# Nanobody changes against an LPS-assembly lipoprotein

Target, LPS-assembly lipoprotein from Hyphomicrobiales (possibly one domain of it): MSSPDRSGRRALARLLPCAALVLGLGACGADIRPLYGSLQGGATVEAIRHVDIGPGPDRIGQQIRNELVFAFYGGAGDVTTPATHRLELTVTSSANAIGVVRNQNLPSAYVEQISATFVLTEISSGHTVATGSAFANASYDYSQQRFADIRAHRDAENRAAGVIAGDIRNKISLYFANRR

Starting binder, a nanobody (VHH) of 125 residues: QVQLQESGGGLVQPGGSLRLSCAASGLIPIIKAVGWFRQAPGKEREFVAMIRWRDGRTDYADSVKGRFTISRDNGKNTVYLQMDSLKPEDTAVYYCAASNIYTDKLTYPSDYNSWGQGTQVTVSS

In silico complex, binder last:
Amino acid sequence: MSSPDRSGRRALARLLPCAALVLGLGACGADIRPLYGSLQGGATVEAIRHVDIGPGPDRIGQQIRNELVFAFYGGAGDVTTPATHRLELTVTSSANAIGVVRNQNLPSAYVEQISATFVLTEISSGHTVATGSAFANASYDYSQQRFADIRAHRDAENRAAGVIAGDIRNKISLYFANRR
Amino acid sequence: QVQLQESGGGLVQPGGSLRLSCAASGLIPIIKAVGWFRQAPGKEREFVAMIRWRDGRTDYADSVKGRFTISRDNGKNTVYLQMDSLKPEDTAVYYCAASNIYTDKLTYPSDYNSWGQGTQVTVSS
Repeated sequence: MSSPDRSGRRALARLLPCAALVLGLGACGADIRPLYGSLQGGATVEAIRHVDIGPGPDRIGQQIRNELVFAFYGGAGDVTTPATHRLELTVTSSANAIGVVRNQNLPSAYVEQISATFVLTEISSGHTVATGSAFANASYDYSQQRFADIRAHRDAENRAAGVIAGDIRNKISLYFANRR
Repeated sequence: QVQLQESGGGLVQPGGSLRLSCAASGLIPIIKAVGWFRQAPGKEREFVAMIRWRDGRTDYADSVKGRFTISRDNGKNTVYLQMDSLKPEDTAVYYCAASNIYTDKLTYPSDYNSWGQGTQVTVSS
């Protein structure tokens, strides 16, 4: 157990490190590099340009679509033909008032909880190839001045739409990066 | 809380017209849509028409398409249902409803969280 076992374990340990280094080099090179390179590679960016983005159903949906158009198409402003995929958006939201001032029966703020669900369809097959959801809150303070209230509401919705669009873009990018 | 008050119901002959009004008050900013529903005696409440609050998009039940028109007066927070070419089968209590939820379809009563008390429409047969 002492010297011959340690010498044999050192020889086996030397062979094991060499075998582990060979296996580690193969696994490290193959698995790590393709994973990170695919997420930032030009092939993923090019594939996204061929995604046709469906219409937004309301103002928030239109704003989400506008953010996605910018993120997907850049300066071209439209899908690169021929489109290979169709992205359909479904937007749901709920609106509530919070913080009632007891003596005035007026809210302190409004909160809109916004959910967008997407379905990515491959046009050639007609198959759904990815789905997902993104969520954001749009909060703004109550104002008795109608113009200030309308502006605060719009600004809150725009911020929420940006968060949602960013999440959707990332999920679509991961689909294209991982489909290989 | 959103409060709704209907008006404009009444008795009309077949082929006649009525205009229903729904005045909204309270927490107007939480309104996403306003709809009209109707309920005949012994029947379930059924969808008639809906208007989305901010963009004005509309939807109609097949039974009223081309005869009924829903519209909104932004200045008065009032929604109208213009009912033309009325038939005896249009006889019902008409309810205005508001939803704080936006989704693809708002055709079920459970989609609406605020309700008016209803106004009777009677089309004589």

Residues are numbered sequentially along each chain as shown, not by an antibody scheme.

## The site

Proteins of this family help deliver lipopolysaccharide to the bacterial outer membrane. The modelled site combined three surfaces. Strands supplied Thr90 to Ala97, Tyr110, Glu112 and Tyr140; helices supplied Arg59, Asp149, His153 and Glu157; loops supplied Pro57, Asp58, Val100, Asn105 and Pro107. It therefore offered exposed backbone, some greasy and aromatic surface, and several acidic side chains.

The starting nanobody met it with all three CDRs. In CDR1, Leu27 rested on the target's Pro107, Pro29 on Tyr110, and Ile30 on Ala95, Asn96 and Tyr110, while Lys32 formed a salt bridge with Glu112. In CDR2, Arg54 paired with Glu157 and also hydrogen-bonded to His153, despite lying close to the like-charged Arg59; the Arg57 side chain hydrogen-bonded to the backbone of the target's Pro57. In CDR3, Asn100 hydrogen-bonded to the backbone of Ala95 through both its own backbone and its side chain, and Tyr102 covered Asp58 and Val91 while sharing a backbone hydrogen bond with Ser93.

The structures were computed, and whether each change helped or hurt binding was likewise a computer prediction that no experiment has checked.

## Trial 1: R57N and N100Q

R57N in CDR2 and N100Q in CDR3 were made together, and the pair was a large predicted loss, so the starting design remained the running best. Arg57 had reached the backbone of the target's Pro57, and Asn100 had held Ala95. The variant could not be placed reliably, so its new contacts are unknown. Glutamine is longer than asparagine and may have fitted poorly beside Ala95, but the shorter, uncharged Asn57 could equally have contributed.

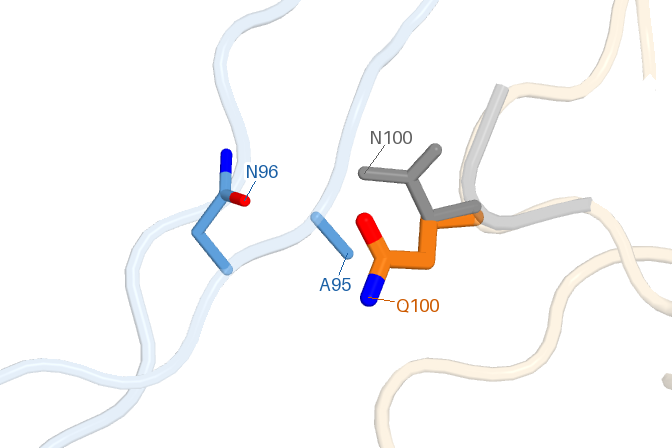
N100Q laid onto the earlier design's pose, with the old side chain in gray, the new one in orange and the target's Ala95 and Asn96 in blue. The close-ups each come from a single predicted structure, whose polar contacts are dashed; the text counts only contacts that most of the models share.

## Trial 2: N100H and T103I

This trial paired N100H with T103I, both in CDR3. The combination was predicted to be strongly damaging, and the running best did not change. Asn100 had made the hydrogen bonds to Ala95, whereas Thr103 had only grazed Val91 and Thr92. Histidine's bulkier ring may have suited the space beside Ala95 less well than asparagine. No dependable placement was obtained, and the two changes were not separated.

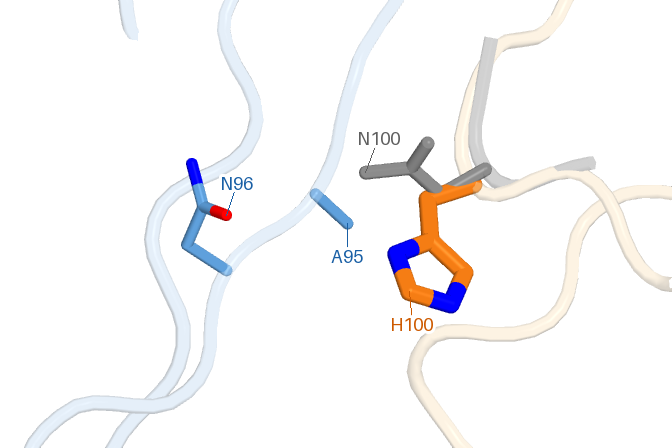
N100H beside the target's Ala95 and Asn96.

## Trial 3: P29V and Y102F

P29V in CDR1 came with Y102F in CDR3, and a large predicted loss followed; the starting design was kept. Pro29 had rested on Tyr110. Tyr102 had covered Asp58 and Val91 and joined its backbone to that of Ser93. Phenylalanine keeps the aromatic ring but drops the polar hydroxyl, which may have mattered near Asp58. With no trustworthy pose for the variant, the loss cannot be assigned to either position.

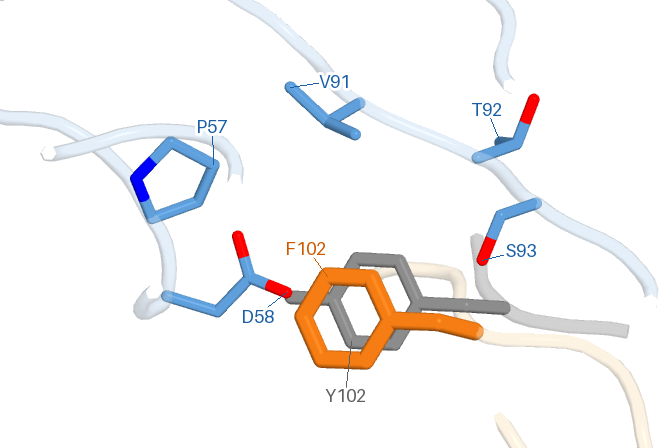
Y102F near the target's Pro57, Asp58, Val91, Thr92 and Ser93.

## Trial 4: R54L and D104T

With R54L in CDR2 and D104T in CDR3, the prediction was a plain loss, and the running best was retained. Arg54 had carried a salt bridge to Glu157 and a hydrogen bond to His153. Asp104 had made only marginal contact with Thr90. Leucine has no charge to offer Glu157, a likely part of the cost, although D104T was present too and the variant's position at the site was uncertain.

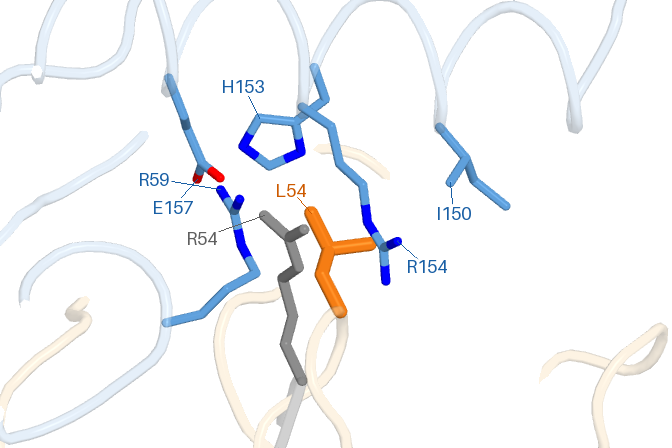
R54L near the target's Arg59, Ile150, His153, Arg154 and Glu157.

## Trial 5: L27G

L27G, a single change in CDR1, was a large predicted loss, and the starting design still stood as the running best. Leu27 had covered the target's Pro107 with a greasy side chain. Glycine has no side chain with which to do so, and losing that hydrophobic cover probably contributed. The model did not settle on a convincing placement, so any wider effect on the interface is unknown.

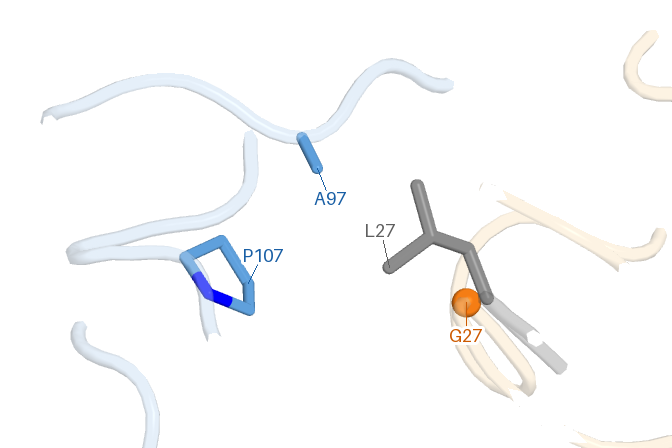
L27G beside the target's Ala97 and Pro107.

## Trial 6: P29R and I30L

Two neighboring CDR1 changes, P29R and I30L, gave a predicted gain, and both were carried forward in the new running best. Pro29 had touched only Tyr110. Arg29 kept that contact and added a hydrogen bond to Tyr140 and a salt bridge with Asp149. Leu30 held the contacts Ile30 had made with Ala95, Asn96 and Tyr110, and also reached Ala97.

There were costs elsewhere: Lys32 no longer packed against Glu112, though their salt bridge remained, and Arg54 and Arg57 lost their hydrogen bonds to His153 and to the backbone of Pro57. Positive charge meeting Asp149 may explain part of the gain, but the trial did not separate the two changes.

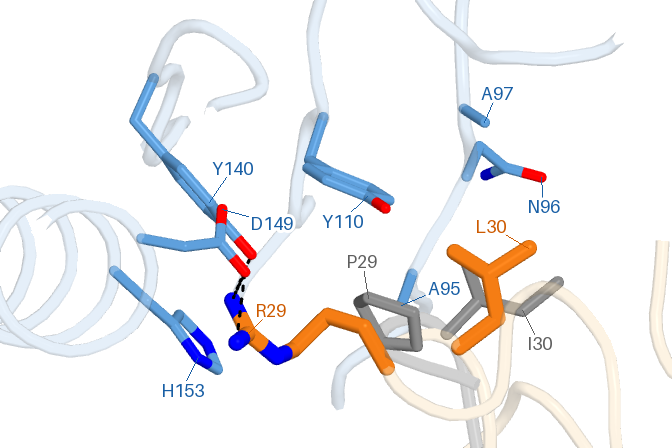
I30L and P29R with the target's Ala95, Asn96, Ala97, Tyr110, Tyr140, Asp149 and His153.

## Trial 7: I101H

I101H in CDR3 was a predicted loss of plain size, leaving the trial 6 design as the running best. Ile101 had lain at the margin of Ser93 and Ser94, while His101 settled more firmly against Ser94. The local contact thus grew slightly even as the prediction worsened, so the contacts do not explain this result.

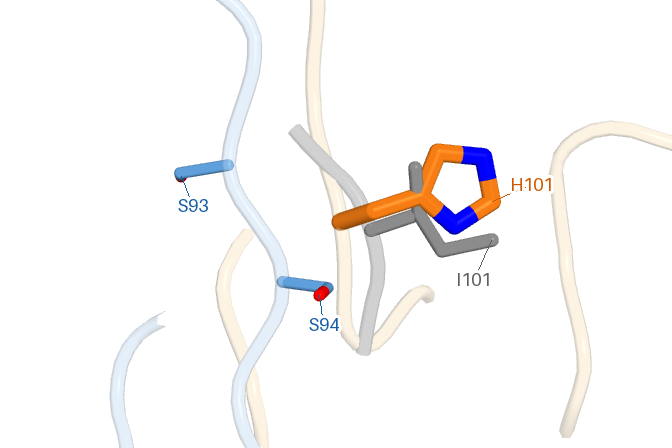
I101H beside the target's Ser93 and Ser94.

## Trial 8: L30R and R57K

L30R in CDR1 and R57K in CDR2 were predicted to be severely damaging as a pair, and neither was kept. Leu30 had covered Ala95, Asn96, Ala97 and Tyr110, whereas Arg57 by now made only slight contact with the target's Pro57. Placing a charged side chain where leucine had met largely nonpolar surface is a plausible cause. Still, R57K was not tested apart from it, and the variant had no dependable pose.

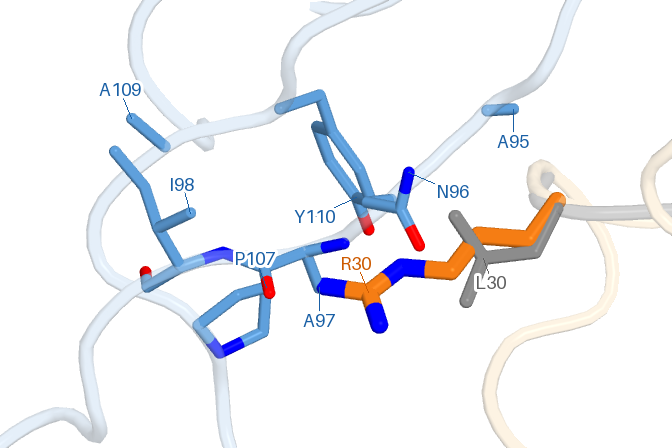
L30R laid onto the earlier design's pose, with the target's Ala95, Asn96, Ala97, Ile98, Pro107, Ala109 and Tyr110.

## Trial 9: L106Q

The CDR3 change L106Q brought a plain predicted loss, and the running best stayed as it was. Neither Leu106 nor Gln106 made steady contact with the target. This was a greasy side chain exchanged for a polar one away from the direct interface, and the contacts offer no reason for the outcome.

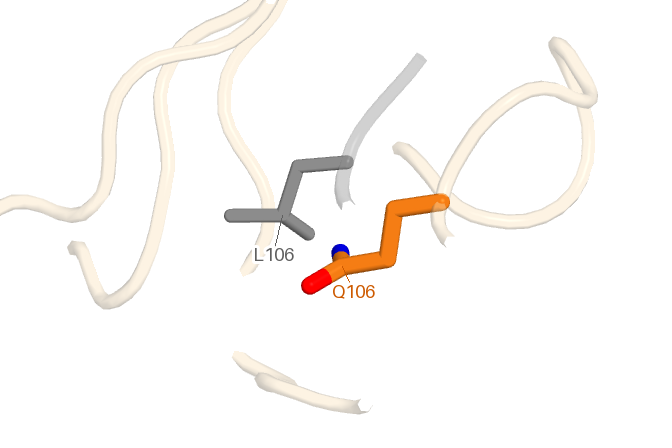
L106Q, with no target residue close enough to be drawn.

## Trial 10: Y102R

Y102R in CDR3 was predicted to be tolerated, with essentially no change in binding, and the running best kept Tyr102. The tyrosine had covered Asp58 and Val91. Arg102 still lay against Asp58, formed a salt bridge with it, and hydrogen-bonded through its side chain to the backbone of Val91. The backbone hydrogen bond with Ser93 survived. The new charged and polar contacts may have roughly offset the loss of the aromatic ring and its packing on Val91.

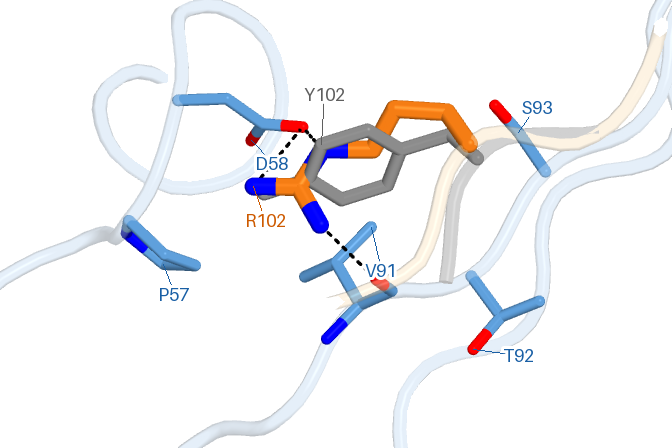
Y102R with the target's Pro57, Asp58, Val91, Thr92 and Ser93.

## Trial 11: R52K

R52K in CDR2 was a large predicted gain, and Lys52 joined Arg29 and Leu30 in the new running best. Neither Arg52 nor Lys52 held steady contact with the target, and the change kept the positive charge. The one newly listed contact was the binder's Asp55 coming close to the target's Asp58, a pairing of like charges that would not be expected to help. The size of the gain is therefore unexplained by the contacts.

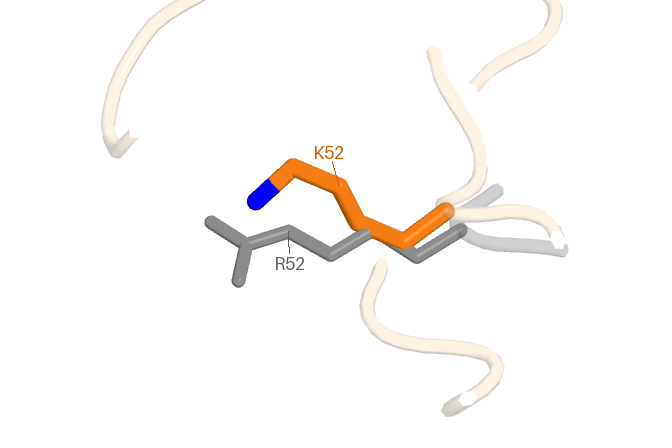
R52K, with no target residue close enough to be drawn.

## Trial 12: R29S

R29S, again in CDR1, was predicted to be highly damaging, so Arg29 stayed in the running best. There it had packed on Tyr110 and His153, hydrogen-bonded to Tyr140 and formed a salt bridge with Asp149. Ser29 kept contact with Tyr110 and a hydrogen bond to Asp149, but lost the rest. Contacts with Asn105 from Gln1 and Leu27 also disappeared. Serine is shorter and uncharged, which probably accounts for much of the loss.

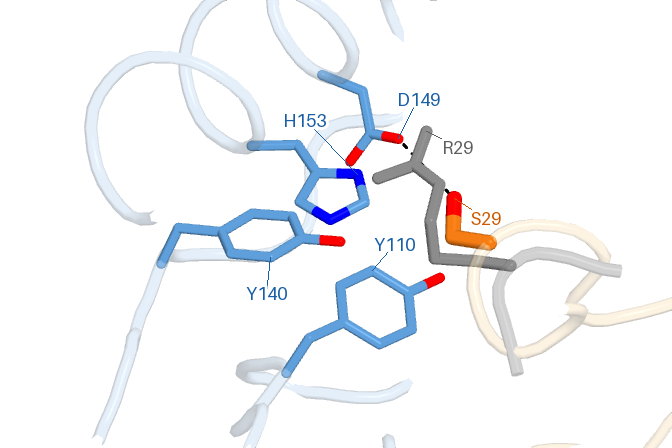
R29S with the target's Tyr110, Tyr140, Asp149 and His153.

## Trial 13: R54Y and R57S

Both changes in this trial, R54Y and R57S, lay in CDR2, and together they were a plain predicted loss; the running best was unchanged. Arg54 had packed on Arg59 and held a salt bridge with Glu157, but Tyr54 only skimmed His153. Arg57 had packed on the target's Pro57, and Ser57 made no steady contact.

Some contacts appeared, with Arg29 hydrogen-bonding to His153 and Tyr102 covering Val91, while those of Gln1 and Leu27 with Asn105 were lost. The missing charge opposite Glu157 may have hurt, but the trial could not divide the loss between the two positions.

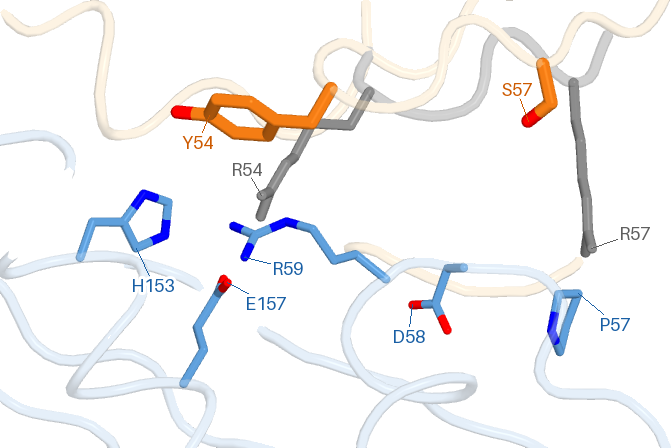
R54Y and R57S with the target's Pro57, Asp58, Arg59, His153 and Glu157.

## Trial 14: R29K and R54Y

R29K in CDR1 was combined with R54Y in CDR2, giving a large predicted loss, and both arginines were retained. Lys29 still packed on Tyr110 and kept its salt bridge with Asp149, but the hydrogen bond to Tyr140 and the contact with His153 were gone. Tyr54 made no steady contact, so the salt bridge with Glu157 was lost as well. Fewer charged and polar contacts are a likely factor, with the shares of the two changes unknown.

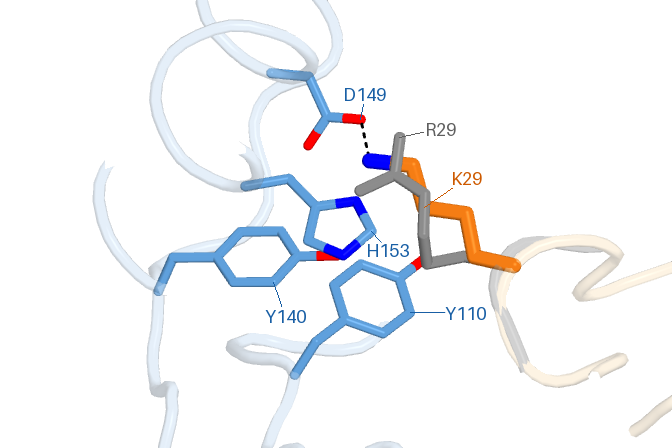
R29K with the target's Tyr110, Tyr140, Asp149 and His153.

## Trial 15: K32E and Y108K

K32E in CDR1 and Y108K in CDR3 were jointly predicted to be very damaging, and the running best held. Lys32 had formed a salt bridge with Glu112, while Tyr108 had no steady contact with the target. Glutamate at position 32 would put negative charge near negative charge, a probable source of repulsion. The variant was not confidently placed, however, and Y108K may also have played a part.

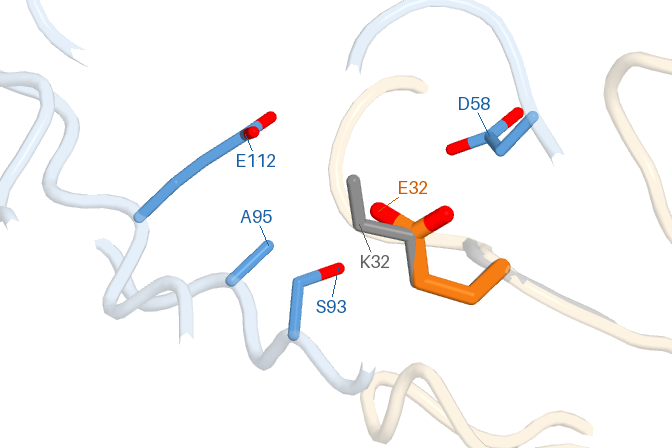
K32E laid onto the earlier design's pose, with the target's Asp58, Ser93, Ala95 and Glu112.

## Trial 16: R57S

R57S alone was a plain predicted loss, and Arg57 remained in the running best. The arginine had packed on the target's Pro57, which Ser57 did not steadily touch. Tyr102 gained contact with Val91, and Asp55 was no longer close to Asp58, yet neither shift rescued the prediction. The smaller side chain's lost reach is the likeliest reason. This result also showed that R57S was costly without R54Y beside it.

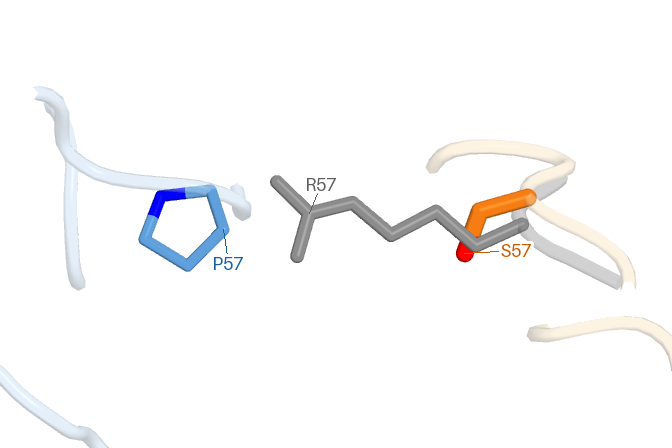
R57S beside the target's Pro57.

## Trial 17: Y102P

Y102P in CDR3 was a large predicted loss, and the running best kept its tyrosine. Tyr102 had covered the target's Pro57 and Asp58 and shared a backbone hydrogen bond with Ser93. Proline is smaller and has neither an aromatic ring nor a charge to place against Asp58, which may be why it fared worse than Arg102 had. No reliable pose showed which contacts survived.

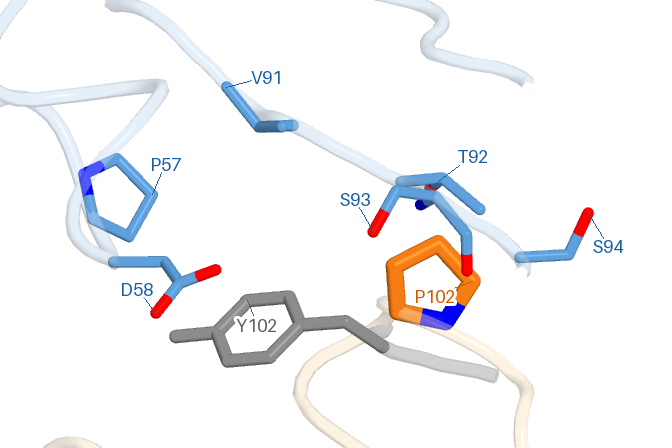
Y102P laid onto the earlier design's pose, with the target's Pro57, Asp58, Val91, Thr92, Ser93 and Ser94.

## Trial 18: L30S and R54Q

L30S in CDR1 and R54Q in CDR2 were together predicted to be strongly damaging, and neither was adopted. Leu30 had covered Ala95, Asn96, Ala97 and Tyr110; Arg54 had packed on Arg59 and paired with Glu157. Serine offers little greasy surface and glutamine carries no charge, so either change could have weakened the interface. The variant's placement was unreliable, and their effects were not separated.

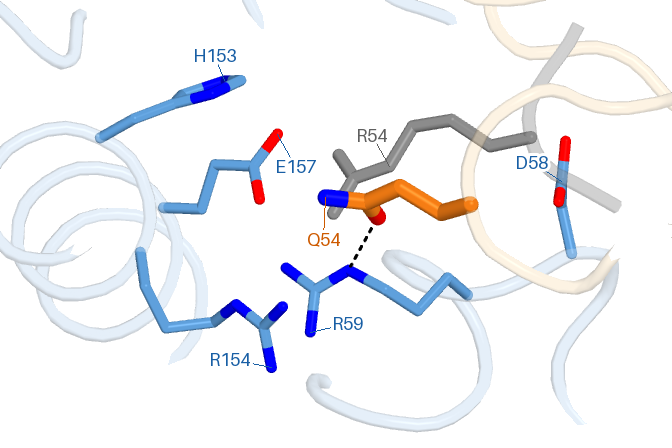
R54Q with the target's Asp58, Arg59, His153, Arg154 and Glu157.

## The final design

The overall best was the design from trial 11, which carried P29R, I30L and R52K. It was a large predicted gain over the start, with a confidently modelled interface.

Final binder: QVQLQESGGGLVQPGGSLRLSCAASGLIRLIKAVGWFRQAPGKEREFVAMIKWRDGRTDYADSVKGRFTISRDNGKNTVYLQMDSLKPEDTAVYYCAASNIYTDKLTYPSDYNSWGQGTQVTVSS

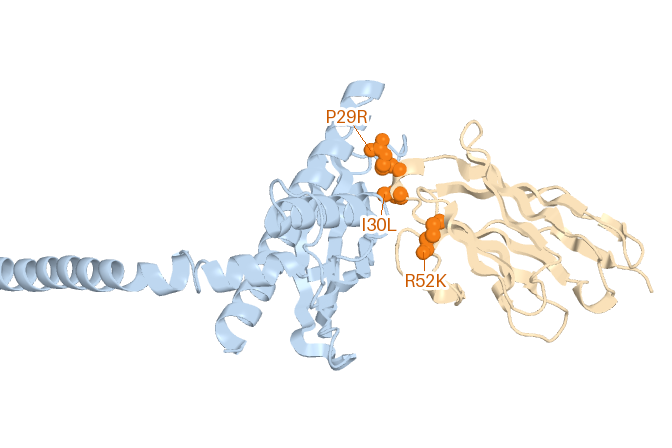
The whole final complex, with the target in pale blue, the binder in pale orange and the side chains that differ from the start as orange spheres.

## What this target wants from a binder

The predictions favored a CDR1 that combines greasy cover with positive charge. Position 27 wants a hydrophobic side chain over Pro107, since glycine alone was a large predicted loss. Position 29 wants arginine, which meets Tyr110, Tyr140, Asp149 and His153; serine alone was far worse, and lysine fared badly only in company with R54Y. Leucine suited position 30, against Ala95, Ala97 and Tyr110, while arginine and serine there both failed in pairs. Lysine at 32 suits Glu112, and reversing its charge looks unwise, though that too was seen only in a pair.

In CDR2, arginine at 54 faces Glu157. Leucine, tyrosine and glutamine all accompanied losses, but never alone. Arginine at 57 is better supported, because serine alone was a predicted loss. Lysine at 52 was strongly favored for reasons the contacts do not reveal.

In CDR3, asparagine at 100 holds the backbone of Ala95, and both replacements came in losing pairs. Position 102 accepted tyrosine or arginine, each able to engage Asp58, but not proline. Positions 101 and 106 favored their original greasy residues, despite slight or absent contact. The general caution is to avoid removing positive charge near Asp149 and Glu157, or greasy cover near Pro107 and Ala95, and not to assume that a residue without direct contact is free to change.